Researcher: The target is an NFACT RNA-binding domain-containing protein from a viral metagenome, and the binder is an antibody Fv.

Target sequence: MITKNIFVPAVSREIEFYIGENAQDNFDMIDMCKPIDIWFHLHNTSSCHVIANMPGDQNYNRRQISKIIIQGAQCCKEHSKLRSSKDVEIIYTRLTNITKTHVIGQVNARESKIMTI

Starting design: VH: QVQLQESGPGLVKPSETLSLTCTVSGGSLSNILVTWIRQPPGKGLEWIGYISNEGYREYNPSLKSRVTISVDTSKSQFSLKLSSVTAADTAVYYCATNDLSKNSDAGGSAVWGHGTTVTVSS VL: DIQMTQSPSSVSASVGDRVTITCRASQGIKDDVAWYQQKPGKAPKLLIYAADTLYSGVPSRFSGSGSGTDFTLTISSLQPEDFATYYCQQDFLYPETFGQGTKVEIK

This is the structural model for those sequences.
Amino acid sequence: MITKNIFVPAVSREIEFYIGENAQDNFDMIDMCKPIDIWFHLHNTSSCHVIANMPGDQNYNRRQISKIIIQGAQCCKEHSKLRSSKDVEIIYTRLTNITKTHVIGQVNARESKIMTI
Amino acid sequence: QVQLQESGPGLVKPSETLSLTCTVSGGSLSNILVTWIRQPPGKGLEWIGYISNEGYREYNPSLKSRVTISVDTSKSQFSLKLSSVTAADTAVYYCATNDLSKNSDAGGSAVWGHGTTVTVSS
Amino acid sequence: DIQMTQSPSSVSASVGDRVTITCRASQGIKDDVAWYQQKPGKAPKLLIYAADTLYSGVPSRFSGSGSGTDFTLTISSLQPEDFATYYCQQDFLYPETFGQGTKVEIK
């Protein structure tokens, strides 16, 4: 599991991102993170999981949250097999909407959204 | 109200280093994000990069090998250095910042300096 | 890099005309678009941010719209002080990029 701290200008602080290095990491990350944290994955293809550790100490507006999401999506793409490709689709949702499956590292995601980067 | 002013030499020789300073006055530097932008004569605007008051920075990849942006918060000064200049680097150079009197997510560059012209010529 | 393509490159108009300028991004950028006005010899001025939000002190005849890839700046009734060059800018991904500009000229 890799931890990255990325400065997000819109919130004037570093945001912490967890990046799974294997299937077990991907499950362990879900267990250690909060329901409000945001999960990222390549859409319709195998990839690492990324989780943005969303700060709970203040309320961020929609644009601020969106800027954190953009960084998480970039982080997911950069650690993937598609890092050099154009127009990569990233699926993301709150951890509240994630359920583990029988297959280690695989999840069902409800209420997800797609961002292309 | 926050105000910005660029300063530096107006003439720079080819292969030398362009060095500019943006001085910030009239407000707090808390959460300031200073962006450098340039405009060649008769052309559009090019984003160079930004720096936060804490030193977090991003550069345009097209310039990254030649550019350094820095901050001296004790002097309220932000610096741009561009090495190995050519005639293509002739432009008006601006510094700009977000509107700190509003919330930090306003988007866009709300406050601009007046710009300083840099000519690269023998 | 995200290309921002403005159209038209110039427009010739009279005071009181409705002027529409468009900007297209080479990929989806949500609403992360700003619009600027620039007069000769002066720094740009912020007009619109977040695609449709009017910056403080900007006259209400300016408006912005769009999301995704297609964005529009509208001047509902052109005034003499509105003859300038207009730029769109995306701040969705680095490097931030500007459109090539649209010059609004007096007819």

How does it sit?

Modeller: All structures and binding outcomes here come from prediction, with nothing measured in an assay. Numbering runs sequentially along each chain, and binder residues are marked HC (heavy chain) or LC (light chain).

HC L33, Y50, S52 and Y56 cover the target patch formed by F7, P9 and E14, while HC D105 reaches the target's N61 and R63. LC D32 and D91 form salt bridges with R63 and K67 on a target helix. Nearby, LC F92 and L93 rest against the target's I70, Q74, M115 and I117.

Researcher: What does LC L93->I do in CDR-L3?

Modeller: Predicted binding is reduced. Leucine lies against the target's Q74 and I117, whereas isoleucine only grazes I70 and Q74. Branching closer to the backbone probably suits this surface less well. The starting design remains the parent sequence.

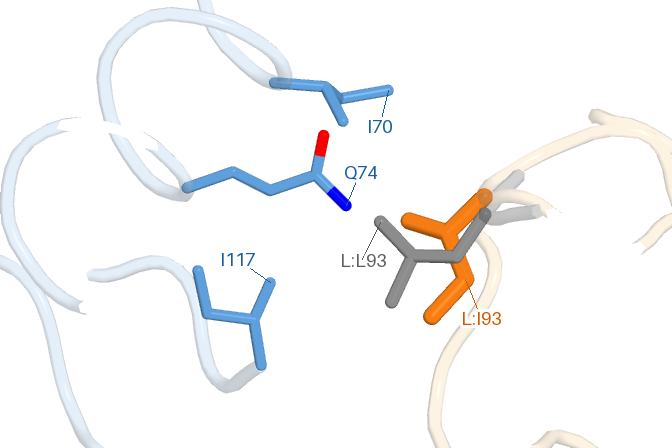
LC L93->I beside target I70, Q74 and I117, with the old side chain gray, the new one orange and target residues blue. These views use one predicted model apiece and draw its polar contacts as dashes; the text goes by what most predictions agree on, which may be fewer bonds.

Researcher: And LC D91->E, in the same loop?

Modeller: It ranks worse and is dropped. Glutamate keeps the salt bridge to target R63 and the backbone hydrogen bond to K67, but loses the K67 salt bridge. HC S104 gains a hydrogen bond to target N61, yet the longer acid seems the poorer fit overall.

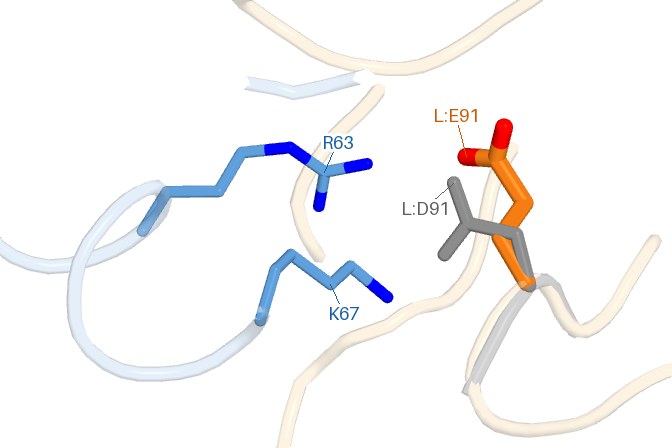
LC D91->E with target R63 and K67.

Researcher: What about HC L33->I in CDR-H1?

Modeller: Computed binding goes up, and this becomes the parent sequence. Leucine contacts target P9, while isoleucine reaches F7 as well, and HC Y50 also picks up F7. The new shape appears to fill this hydrophobic patch more snugly.

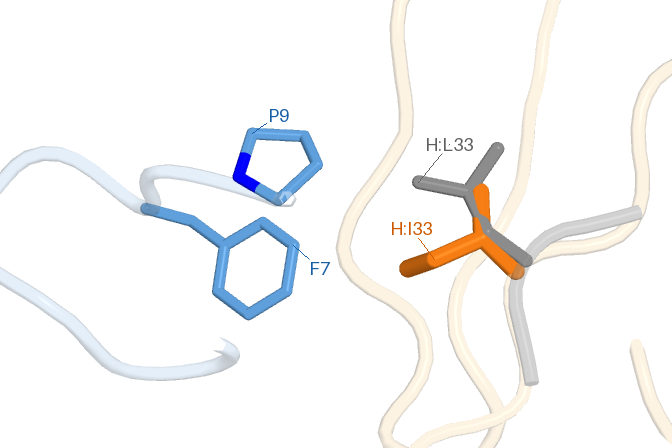
HC L33->I with target F7 and P9.

Researcher: How does LC F92->L fare in CDR-L3?

Modeller: It ranks far worse, so phenylalanine stays. The ring spans target I70, M115 and I117, and with leucine no reliable binding arrangement emerges. A smaller side chain probably cannot bridge that hydrophobic surface between helix and strand.

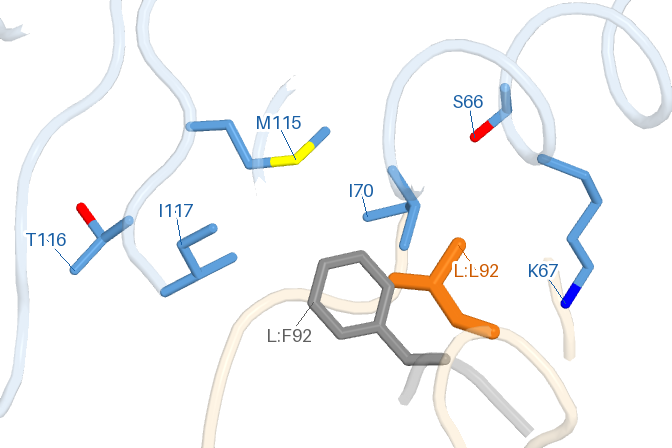
LC F92->L with target S66, K67, I70, M115, T116 and I117.

Researcher: What happens with LC D32->F in CDR-L1?

Modeller: Predicted affinity is higher, and the substitution is carried forward. Aspartate's salt bridges to target R63 and K67 give way to a ring lying against R63, S66, K67 and I70. LC D91 also loses its K67 salt bridge. Arginine and lysine have long nonpolar stems, and covering these along with I70 may be worth more than exposed charge pairs.

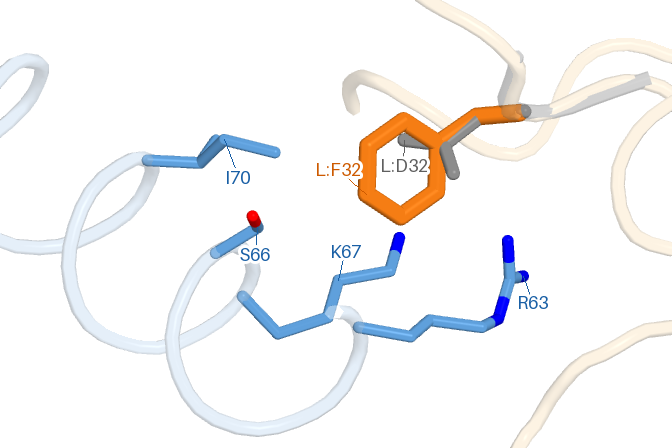
LC D32->F with target R63, S66, K67 and I70.

Researcher: The next step combines HC S52->F with LC F32->Y, A50->S and D91->S. What results?

Modeller: Computed binding goes down sharply, and none is kept. In the parent sequence, HC S52 meets target F7, LC F32 covers the helix, LC A50 brushes R63, and LC D91 bonds to R63 and K67. The variant's placement is uncertain. Crowding near F7 or losing the acid could contribute, but the effects cannot be separated.

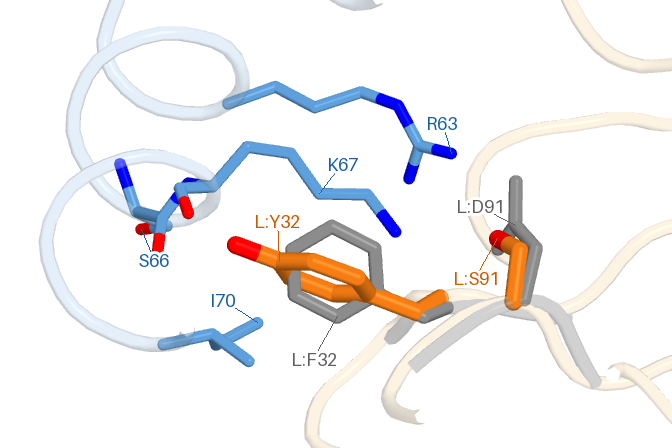
LC F32->Y and D91->S, laid onto the earlier design's pose, with target R63, S66, K67 and I70.

Researcher: What does HC Y56->H do in CDR-H2?

Modeller: Predicted binding is essentially unchanged, so tyrosine stays. Both rings rest on target F7 and E14, but histidine lacks the hydrogen bond that tyrosine makes to E14 in the parent sequence. That bond apparently adds little.

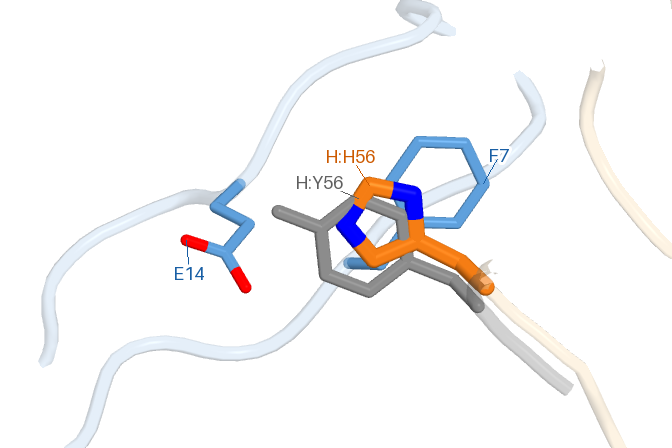
HC Y56->H with target F7 and E14.

Researcher: And HC S52->T, also in CDR-H2?

Modeller: This is computed to be unfavorable and is set aside. Threonine still touches target F7, but HC I33 loses F7 and HC N31 loses target S12. The added methyl may nudge the neighboring loop away.

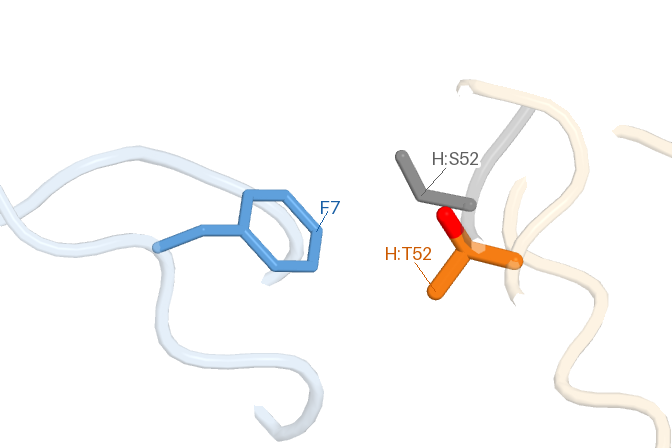
HC S52->T with target F7.

Researcher: What about HC A106->Y in CDR-H3?

Modeller: It ranks about the same and is not adopted. Alanine has no lasting contact, whereas tyrosine lies against target A10 and K67 and makes a backbone hydrogen bond to R63. HC S104 also gains a backbone hydrogen bond to target N61. The contacts don't explain why this brings no benefit.

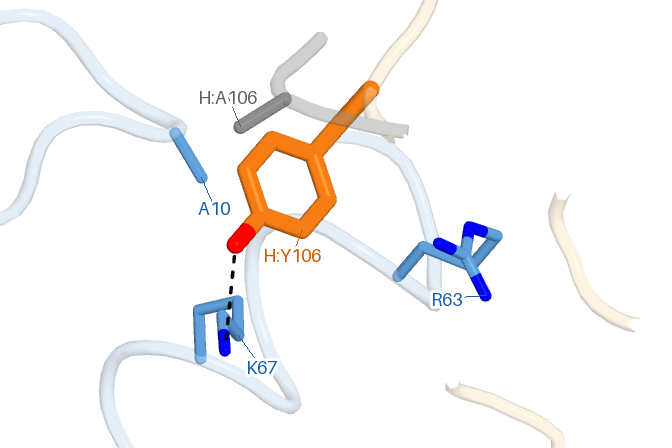
HC A106->Y with target A10, R63 and K67.

Researcher: How do HC Y56->H, L100->K, A106->E and S109->F fare together?

Modeller: Predicted binding is improved, and all four enter the parent sequence. HC H56 keeps target F7 but leaves E14, and HC E106 adds a hydrogen bond to target N61. HC positions 100 and 109, in CDR-H3, make no consistent target contact before or after. The histidine was neutral alone, so the CDR-H3 changes may matter, but no single substitution can be credited.

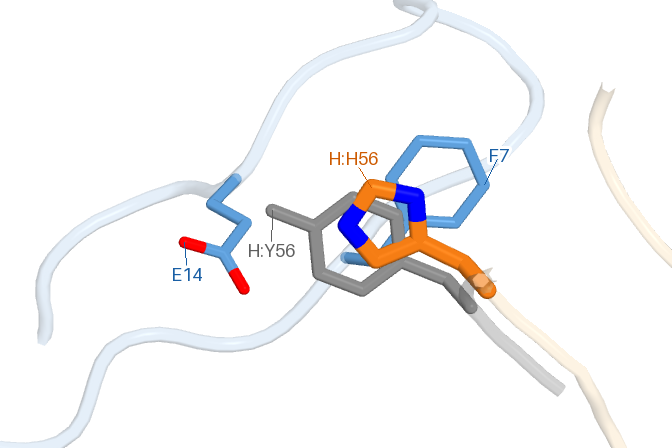
HC Y56->H with target F7 and E14.

Researcher: What does HC S52->K do?

Modeller: Predicted affinity is much lower, so serine is retained. Serine sits against target F7, while the lysine variant has no dependable docking position. Taken with threonine, this suggests there is little room for anything larger.

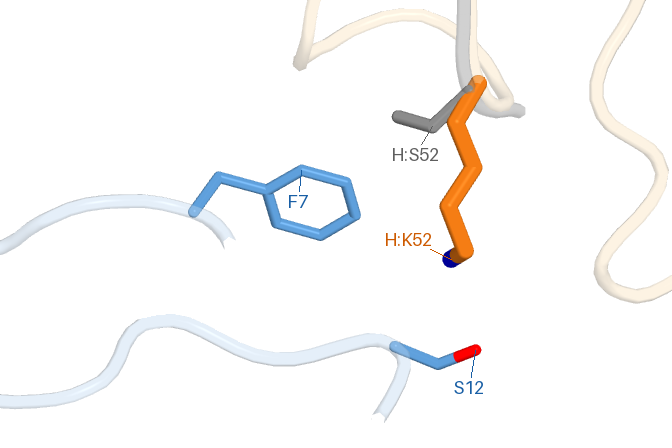
HC S52->K with target F7 and S12.

Researcher: And LC E96->Y in CDR-L3?

Modeller: Computed binding holds roughly level, and the parent sequence stands. Glutamate makes no regular contact, while tyrosine hydrogen-bonds to target K67. Such a bond may do little more than replace one to water.

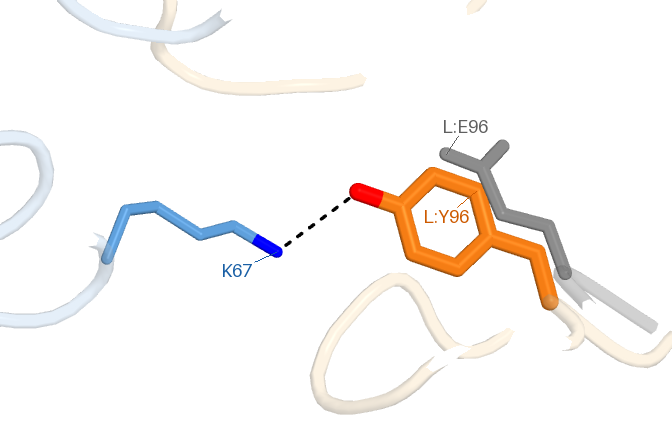
LC E96->Y with target K67.

Researcher: What comes of LC F32->K?

Modeller: It ranks far worse and is discarded. Lysine hydrogen-bonds to target S66 and touches K67, but gives up the ring's contacts with R63 and I70, and LC D91 loses its R63 salt bridge. Meanwhile HC H56, HC K100 and LC K30 gain contacts with target E14, S12 and M115, respectively. Lost packing and a positive charge beside a basic helix probably outweigh those gains.

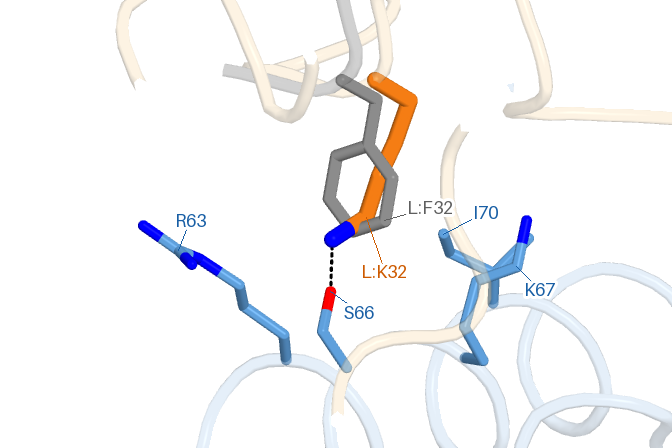
LC F32->K with target R63, S66, K67 and I70.

Researcher: How about HC S104->R in CDR-H3?

Modeller: Predicted binding hardly moves, so serine stays. It skims target N61 and Q64, and arginine similarly skims Q58, Y60 and Q64. Neither seems engaged enough to matter.

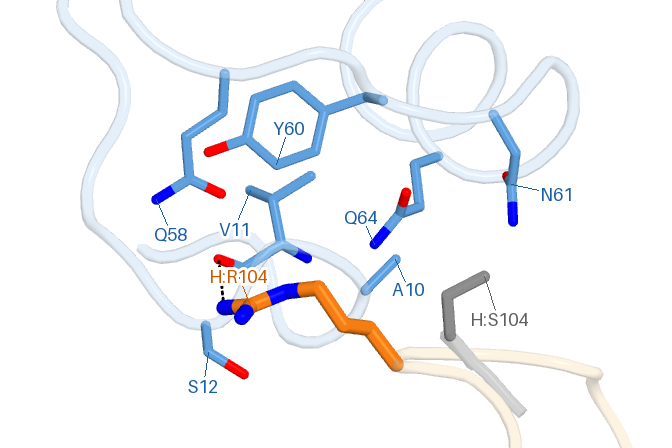
HC S104->R with target A10, V11, S12, Q58, Y60, N61 and Q64.

Researcher: What about LC K30->I, F32->S, D91->S and Y94->D together?

Modeller: The combination is computed to be strongly unfavorable and is dropped, with no trustworthy pose to inspect. In the parent sequence, LC K30 lightly touches target S66 and M115, and LC Y94 grazes P9. LC F32 and D91 engage the helix directly, so removing both is a plausible cause, though this step cannot isolate it.

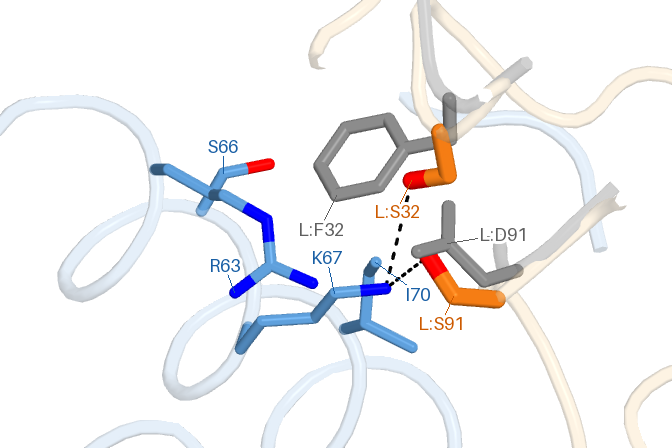
LC F32->S and D91->S with target R63, S66, K67 and I70.

Researcher: Which design is best overall?

Modeller: The one carrying HC L33->I, Y56->H, L100->K, A106->E and S109->F, plus LC D32->F. It ranks far better than the start, and its interface is predicted with confidence.

Final design: VH: QVQLQESGPGLVKPSETLSLTCTVSGGSLSNIIVTWIRQPPGKGLEWIGYISNEGHREYNPSLKSRVTISVDTSKSQFSLKLSSVTAADTAVYYCATNDKSKNSDEGGFAVWGHGTTVTVSS VL: DIQMTQSPSSVSASVGDRVTITCRASQGIKDFVAWYQQKPGKAPKLLIYAADTLYSGVPSRFSGSGSGTDFTLTISSLQPEDFATYYCQQDFLYPETFGQGTKVEIK

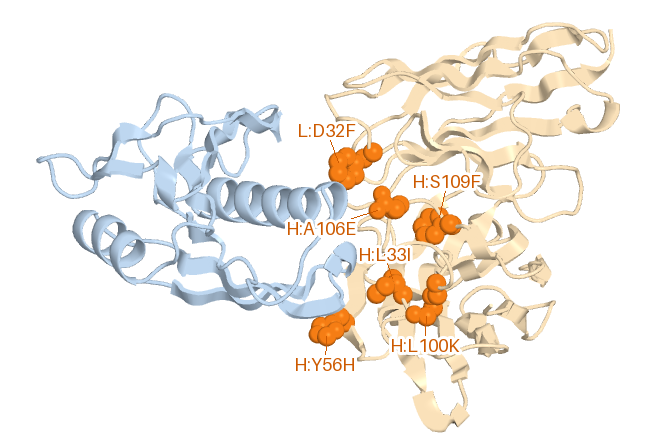
The whole final complex, with the target pale blue, the binder pale orange and side chains that differ from the start as orange spheres.

Researcher: What does this target want from a binder?

Modeller: The predictions favor phenylalanine at LC 32, along the target's R63 to I70 helix face, and at LC 92, over I70 and M115. They also favor the short acid LC D91 paired with target R63, and leucine at LC 93 against Q74. At the target's F7 and P9, they favor isoleucine at HC 33 and a small serine at HC 52, with either tyrosine or histidine at HC 56. HC Y50 on that patch and LC D31, salt-bridged to target R62, contribute contacts but are never varied. HC E106 reaches target N61, though its individual value is unknown.

The predictions argue against enlarging HC 52, shrinking LC 92, lengthening the acid at LC 91 or placing a positive charge at LC 32. Extra contacts alone, as with tyrosine at HC 106 or LC 96, need not raise predicted affinity.